# A nanobody against a DUF6883 protein: side chains at the interface

The target was a DUF6883 domain-containing protein from Lactiplantibacillus sp. 231-9, possibly a single domain of it: MSEFIDKKHMPDFDKIQEMKYNRTKDWCNLHLDYLRQNRLKNHPELALPNLDNLDLPIAKFTKYLFNSISKKGWSKGSLIVSKLGINADNYQKLQNIIMDSASKYPAIAKGSNKQGKLYQQNIIVYDKDNRATNMLVGWIDDHGSTRMTTAYIEEARDGH

The starting binder was a nanobody (VHH): QVQLVESGGGLVQSGDSLRLSCTASGRIFSSYDMGWYRQAPGKRRELVADINSDGGTYYADSVKGRFTISRDNTKDTVYLQMNSLKPEDTAVYYCNALNIDADVEYWGKGTQVTVSS

The two are predicted to dock like this:
């Protein structure tokens, strides 16, 4: 960049750097959204099992994620409240987002437990400021029914 | 296989009390979060009260101060004491058992509570 600029006459550098960081983070999540959906198109074997038999148990939302007495659940749910504005009174909004996303993103196998095979799915949701935000959704394939085990906001890791 | 059986429902007058019980037909697990949900006709099922494995309790605002949840792990039973009942409490009440770590959940078949004016 050839332009000769005196930095003392520029706008607030700290504010500019914060704006660049926020834009870069939003760009990364939007780019990951495209890459993930394209990956599923090219690798249909990565589809979440049993897409026609999904279960999003109300107890996972009402007793776990959005219940302050659940230590593990509330640590996840409180961030969902603050970023997405979704809570115990309107958790159906999150159910709809997760249901609509289930067929669009790859599901990565994470082993098994006594009840079935475990999967993780990274999806893109939009926060209160309409910024792309990564959410990790946990699933279990329990004998032909796939049910949600958890959901939380987590920074995406780079992948192809 | 575990089955949850609710009992103690019935028809009562406004201001009356009822005590619901939910007993596991098999071994109840002390690691389970036990709770009561209710569903009135045309409405969605809602959480009324919950008692987690650590003994922490939760109550919906509409029942706080009137309802008390408790558990007796030696009897594999959870209770809901419902005092000062109102017509708005009329619903089918369902017992729920949830173990987050094992990803296991059970529902009872429900017991009807009807509160007349």
């Amino acid at each position: 960049m050839s332009e000769f600029i005196d930095k003392k006459h520029m706008p607030d550098f700290d504010k500019i750097q914060e704006m660049k960081y926020n834009r870069t983070k939003d760009w990364c999540n939007l780019h990951l959204d495209y890459l993930r959906q394209n990956r599923l198109k090219n690798h249909p074997e990565l589809a979440l099992p049993n897409l026609d038999n999904l279960d999003l148990p109300i107890a996972k939302f009402t007793k776990y994620l959005f219940n302050s007495i659940s230590k593990k659940g509330w640590s996840k749910g409180s961030l969902i409240v603050s970023k997405l504005g979704i809570n115990a009174d309107n958790y159906q909004k999150l159910q709809n987002i997760i249901m609509d996303s289930a067929s669009k993103y790859p599901a990565i196998a994470k082993g098994s437990n006594k009840q079935g095979k475990l999967y993780q799915q990274n999806i893109i949701v939009y926060d209160k400021d309409n910024r792309a935000t990564n959410m990790l959704v946990g699933w279990i394939d329990d004998h032909g029914s796939t049910r949600m085990t958890t959901a939380y906001i987590e920074e995406a890791r780079d992948g192809h | 296989q575990v089955q949850l059986v609710e009992s103690g429902g019935g028809l009562v007058q406004s201001g009356d009390s009822l005590r619901l019980s939910c007993t596991a037909s098999g071994r109840i697990f002390s690691s389970y979060d036990m709770g009561w949900y209710r569903q009135a006709p045309g409405k969605r099922r809602e959480l009324v009260a919950d008692i987690n494995s650590d003994g922490g309790t939760y109550y919906a605002d509409s029942v706080k101060g009137r309802f008390t949840i408790s558990r007796d792990n030696t009897k594999d039973t959870v209770y809901l004491q419902m005092n000062s009942l109102k017509p708005e409490d009329t619903a089918v009440y369902y017992c729920n058992a949830l173990n987050i770590d094992a990803d296991v959940e059970y529902w009872g078949k429900g017991t009807q509570v009807t509160v007349s004016s």

The site centred on a helical stretch of the target, I58 to Y64, and the following loop, N67 to K72, with R147 and T149 on a nearby strand. It was rich in lysine. Nanobody framework residues covered target I58 and T62, CDR2 met K63 and the loop, and CDR3 reached K60, K72 and the strand.

All structures and binding effects described here were computed, not measured. Mutations always refer to the nanobody, which is numbered sequentially and not by an antibody scheme. The starting design served as the first lead.

## 1. I100Y

I100Y was predicted to be harmless, ranking about level with the starting design. In CDR3, I100 had rested against target K60 and Y64, whereas the tyrosine lay against K72. Binder D54 gained a salt bridge to target K71 and D50 added contacts with the loop, but D103 lost its bridge to K60. These changes may have cancelled out, and I100 was retained.

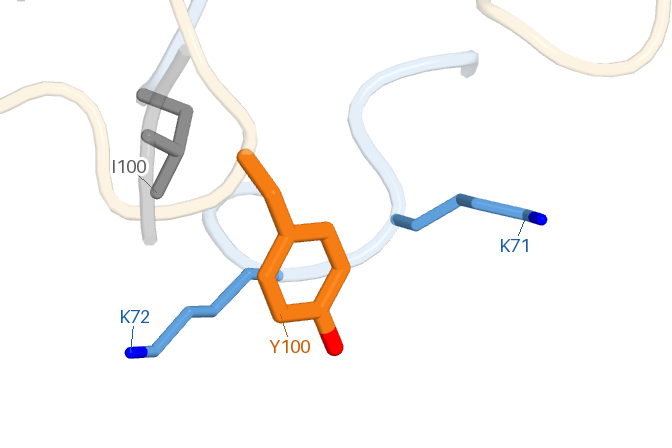
I100Y with target K71 and K72, the old binder laid onto the new pose; in close-ups the old side chain is gray, the new one orange and target residues blue. Throughout, dashed lines are the polar contacts of just the one model drawn; the discussion ignores those that don't recur across predictions.

## 2. L98V

L98V ranked far lower, and no reliable complex was predicted. CDR3 residue L98 had only grazed target A59, K60 and K63, so its contacts hardly explain the loss. A shorter, β-branched side chain may have altered the shape of CDR3. Leucine stayed.

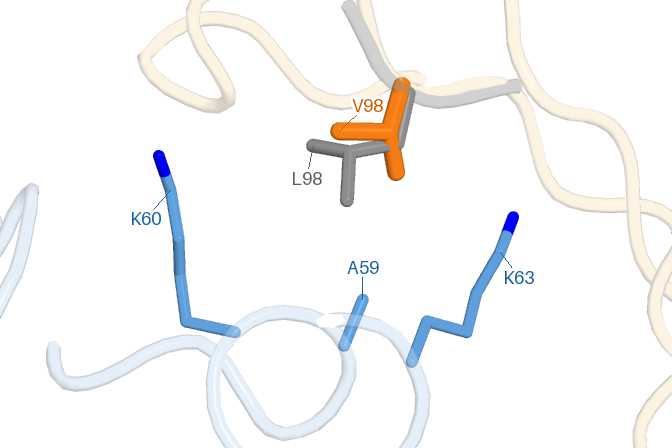
L98V laid onto the earlier pose, with target A59, K60 and K63.

## 3. D101N

With D101N, computed binding went down sharply and the nanobody's placement became uncertain. D101 in CDR3 had formed a salt bridge with target K72. Asparagine is nearly the same size but neutral, which suggests that the charge mattered. The mutation was dropped.

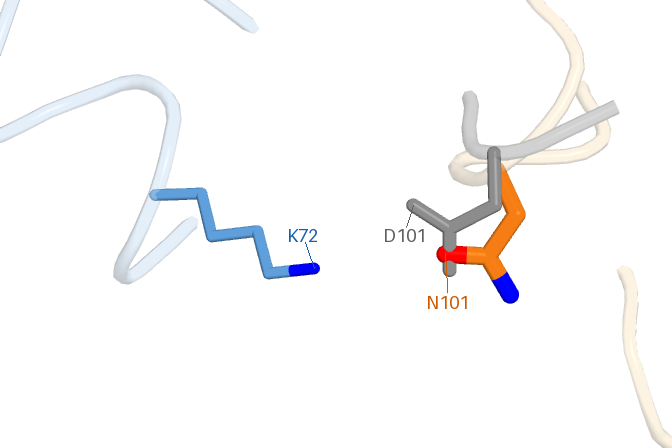
D101N laid onto the earlier pose, with target K72.

## 4. D103Q

D103Q underperformed in silico and was not kept. The CDR3 aspartate had paired with target K60, hydrogen-bonded to N113, made a backbone hydrogen bond to R147 and touched T149. The variant gave no dependable pose, but a longer, uncharged side chain plausibly suited this basic patch less well.

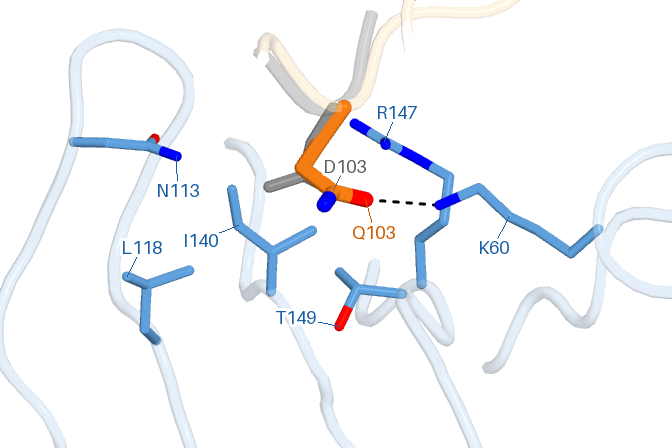
D103Q with target K60, N113, L118, I140, R147 and T149.

## 5. N52A/G56D

N52A/G56D came out ahead in the prediction and became the current lead. Both positions lie in CDR2. Alanine gave up the hydrogen bond from N52 to the backbone of target I69, along with most of the contact there. D56, replacing a glycine that scarcely reached I69, settled against it and formed a salt bridge with K71.

Elsewhere, binder D50 gained contact with I69, and D103 exchanged its hydrogen bond to N113 for a salt bridge with R147. An extra acid suits a lysine-bearing loop, but this variant could not separate the two mutations.

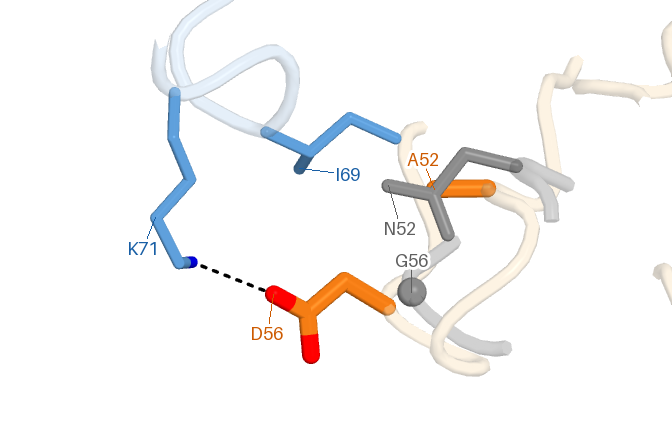
G56D and N52A with target I69 and K71.

## 6. D54E/N96K

D54E/N96K was predicted to be very harmful and was discarded, having yielded no credible complex. D54 in CDR2 had been at the fringe of target K71, while N96 in CDR3 had hydrogen-bonded to K63. A lysine placed beside K63 would be expected to repel it, although the longer acid at 54 may also have contributed.

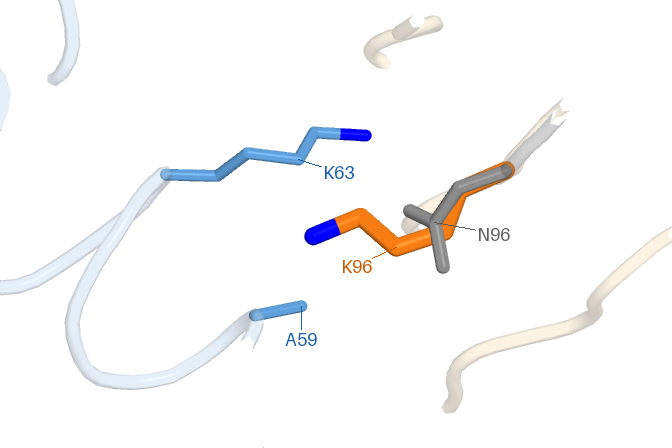
N96K laid onto the earlier pose, with target A59 and K63.

## 7. T57V

T57V left computed binding essentially unchanged. Threonine and valine have similar shapes, and at this CDR2 position each merely brushed target I69. The hydroxyl apparently did little for the interface, and the current lead kept T57.

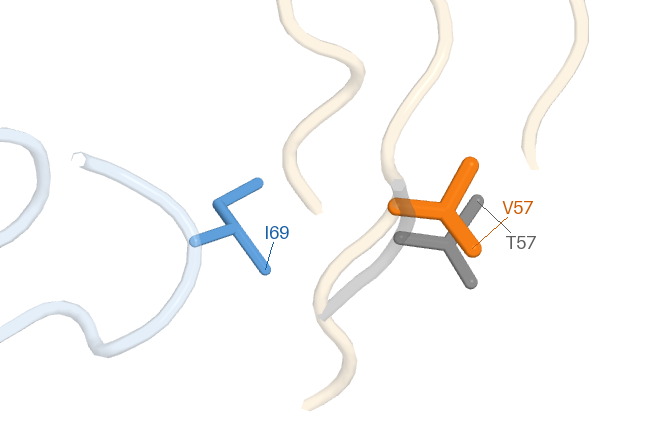
T57V with target I69.

## 8. E105I

E105I fell far behind in the prediction and was rejected. E105 in CDR3 had made only marginal contact with target P57 and A59, and the variant could not be placed with confidence. The contacts do not explain this result, though losing a negative charge near a basic site may have played a part.

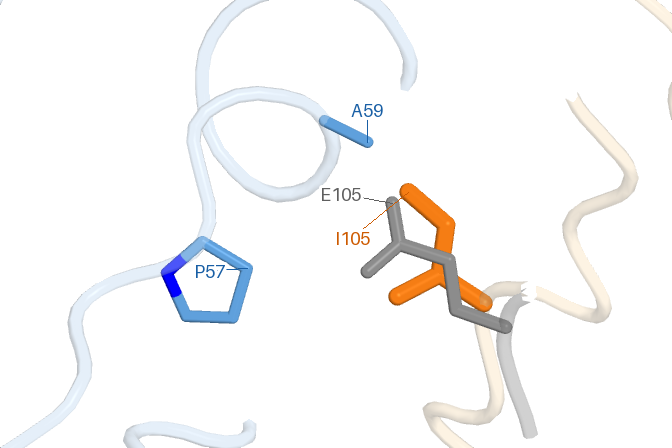
E105I laid onto the earlier pose, with target P57 and A59.

## 9. G35D/D103S

G35D/D103S ranked far below the current lead, with no trustworthy pose, and neither mutation was kept. G35 in CDR1 had lain just within reach of target K63, where a side chain might cause crowding. Serine at 103 could not replace the aspartate's salt bridges to K60 and R147. Either change could have been responsible.

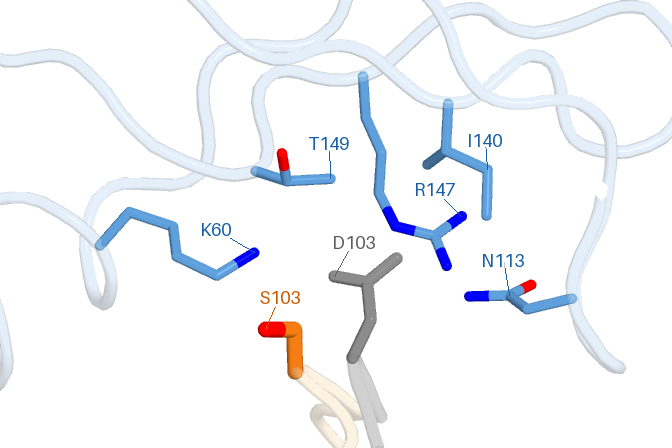
D103S laid onto the earlier pose, with target K60, N113, I140, R147 and T149.

## 10. D101Q

D101Q underperformed badly in silico, again leaving the binding mode unresolved. Glutamine reaches further than asparagine but is equally unable to form a salt bridge with target K72. The similar results for both amides pointed to a need for negative charge, and D101 remained.

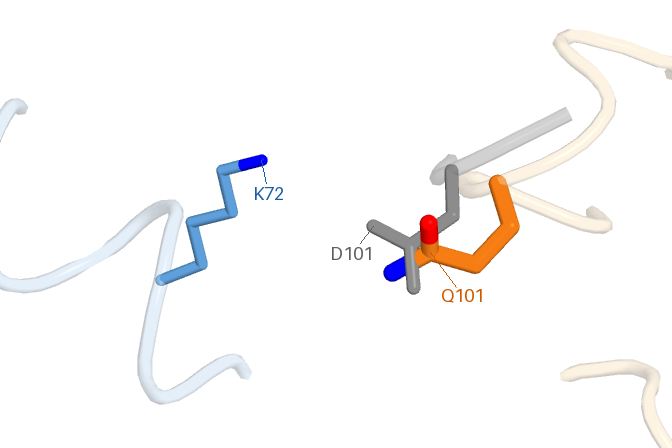
D101Q with target K72.

## 11. L98Y

Computed binding went down steeply with L98Y, and no convincing complex emerged. In the current lead, L98 lay against target K63. With both the smaller valine and the bulkier tyrosine disfavoured, the position seemed to depend on leucine's particular shape, which was retained.

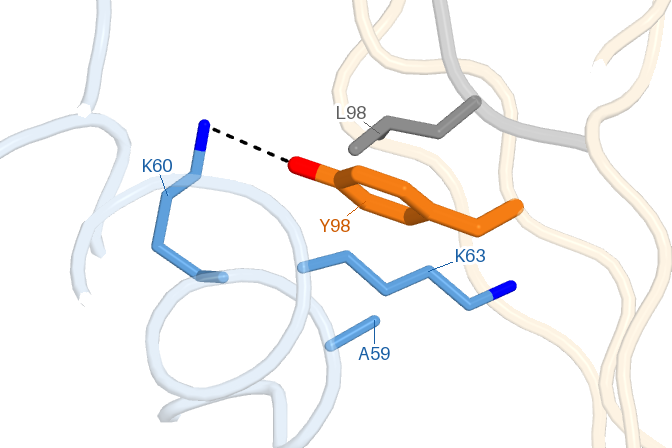
L98Y with target A59, K60 and K63.

## 12. N96H

N96H outperformed the current lead in silico and replaced it. Histidine preserved the hydrogen bond to target K63 and also pressed against that lysine. A ring that can accept a hydrogen bond while covering more surface probably suited K63 better than the small amide.

The surroundings shifted too. Binder A102 gained a backbone hydrogen bond to target Q115, while D103 lost its backbone bond to R147, V104 left Q115 and Y37 left A59.

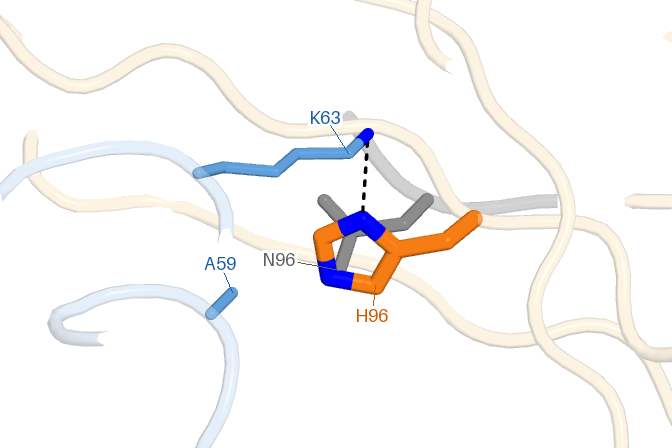
N96H with target A59 and K63.

## 13. Y58L

Y58L was predicted to be strongly harmful and was set aside. The CDR2 tyrosine had lain across target N67 and I69, and without it the pose was no longer well defined. Leucine is hydrophobic but probably lacked the reach and flat face needed to cover this loop.

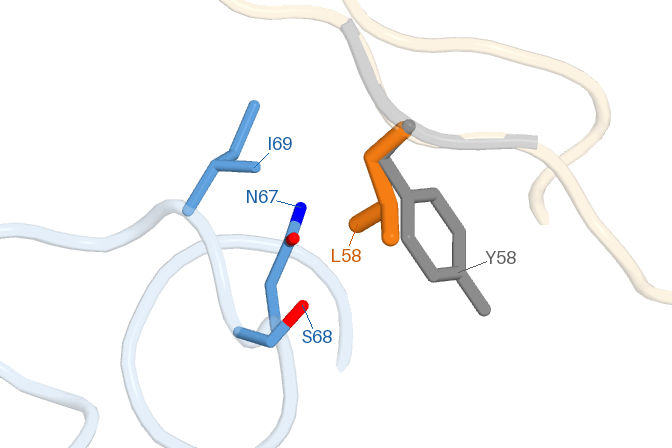
Y58L laid onto the earlier pose, with target N67, S68 and I69.

## 14. A52N

A52N, a return to the original residue, ranked higher and became the current lead. Where alanine had hardly met target I69, asparagine restored both close contact and the hydrogen bond to its backbone. That apparently outweighed the loss of the salt bridge between binder D56 and target K71. It also suggested that the gain in variant 5 had come from G56D, although that mutation was never tested alone.

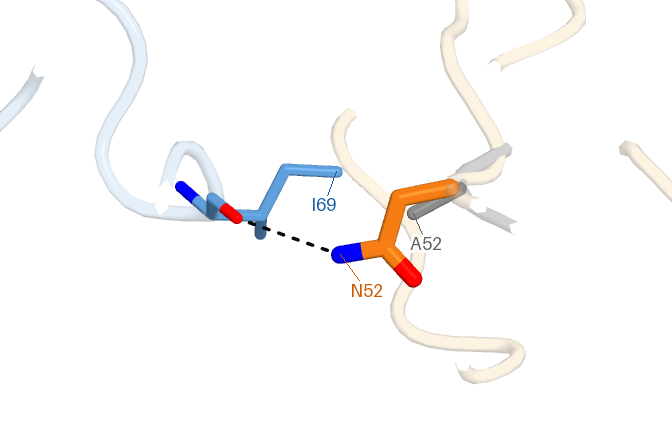
A52N with target I69.

## 15. N52D

N52D came out far behind in the prediction and was not adopted. The aspartate stayed against target I69, and both it and binder D56 formed salt bridges with K71. H96 also gained a backbone hydrogen bond to target K63. However, the bond to the I69 backbone disappeared, as it had with alanine. Asparagine can donate a hydrogen bond and a carboxylate cannot, and clustering acids in CDR2 may have added a further cost.

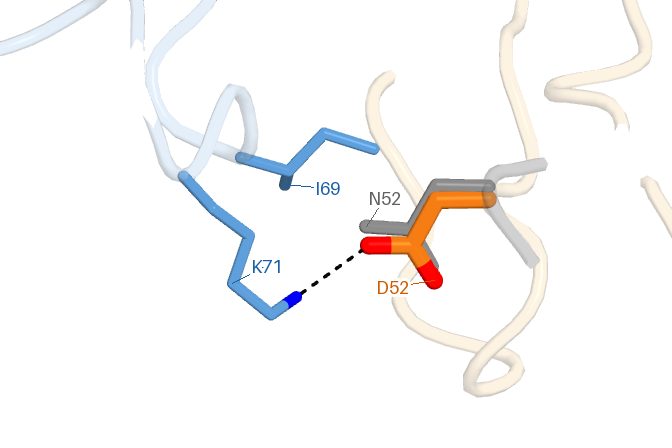
N52D with target I69 and K71.

## 16. D103N

D103N ranked much lower, so the aspartate stayed. Salt bridges to target K60 and R147 gave way to a hydrogen bond with K60, a backbone bond with R147 and contact with T149. Binder V104 regained contact with target Q115, but A102 and residue 103 lost their backbone bonds to it, and I100 left K60. Because size was preserved, lost charge was the likeliest cause, consistent with the glutamine and serine variants.

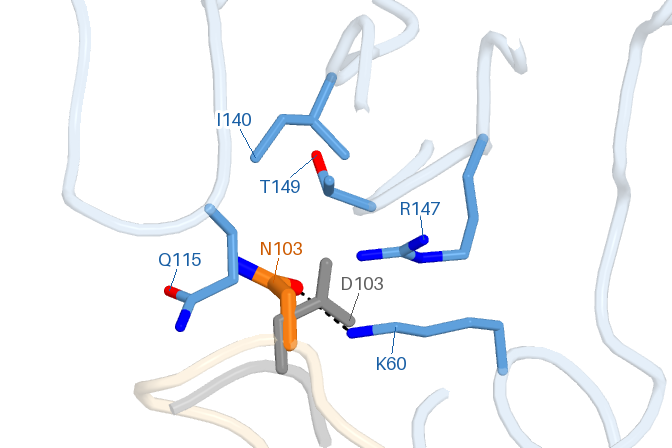
D103N with target K60, Q115, I140, R147 and T149.

## 17. D33L/A102L

D33L/A102L underperformed by a wide margin in silico and was discarded. D33 in CDR1 and A102 in CDR3 had made backbone hydrogen bonds to target K63 and Q115, respectively. The nanobody now adopted a different pose, with L33 against target L35 and L102 against target I108. The added hydrophobic bulk may have fitted the original site poorly, but neither mutation could be singled out.

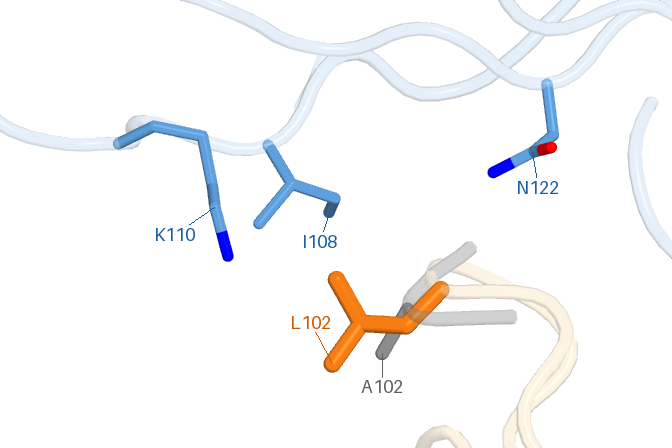
A102L with target I108, K110 and N122, the old binder laid onto the new pose.

## 18. G35E

G35E was predicted to be highly harmful, gave no secure pose and was not kept. An acid near target K63 might seem complementary, yet binder D50 already paired with that lysine, and Y37 and H96 lay against it. There was probably little room in place of the glycine, which would also fit the result for G35D/D103S.

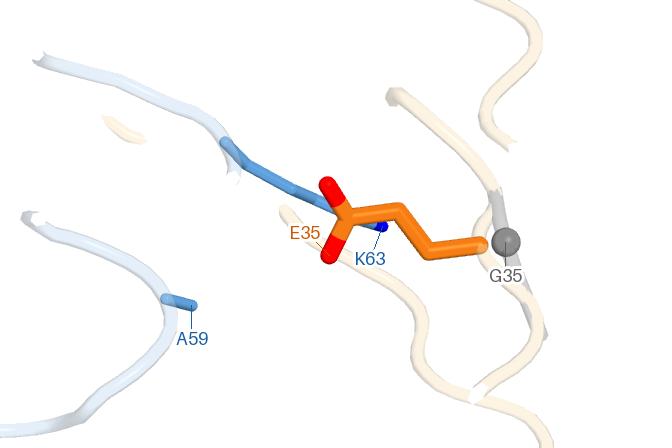
G35E laid onto the earlier pose, with target A59 and K63.

## The resulting design

The best design was variant 14, which differed from the start by G56D/N96H. It ranked far higher than the starting nanobody, and its interface was predicted with confidence.

Its sequence was: QVQLVESGGGLVQSGDSLRLSCTASGRIFSSYDMGWYRQAPGKRRELVADINSDGDTYYADSVKGRFTISRDNTKDTVYLQMNSLKPEDTAVYYCHALNIDADVEYWGKGTQVTVSS

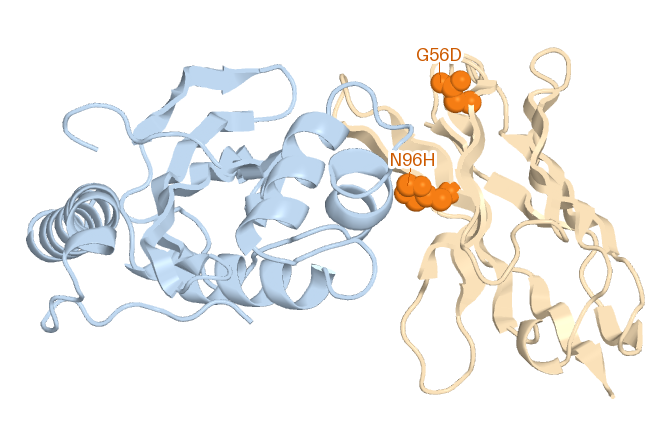
The whole final complex, with the target pale blue, the binder pale orange and side chains that differ from the start as orange spheres.

## What the predictions favour

The predictions favoured a binder that enclosed target K63. Binder D50 supplied the counter-charge, D33 a backbone hydrogen bond and H96 a hydrogen-bonding ring, while Y37, L47 and L98 provided contact surface. Framework residues Y37, R45 and W107 covered target I58, though these were never varied.

In CDR3, the models preferred aspartate at 101 for target K72 and at 103 for K60 and R147. On the loop around target I69, they favoured a hydrogen-bond donor at binder position 52 and an aromatic ring at 58, with D56 alongside and D54 pairing with K71. Positions 57 and 100 each tolerated the one substitution tried.

The changes to avoid were neutralising D101, D103 or E105, resizing L98, replacing Y58 with leucine and, less certainly, placing lysine at 96 or leucines at 33 and 102. Despite the basic site, extra acid was disfavoured at 35 and 52. Negative charge appeared to help predicted binding only where it had room and displaced no useful hydrogen bond.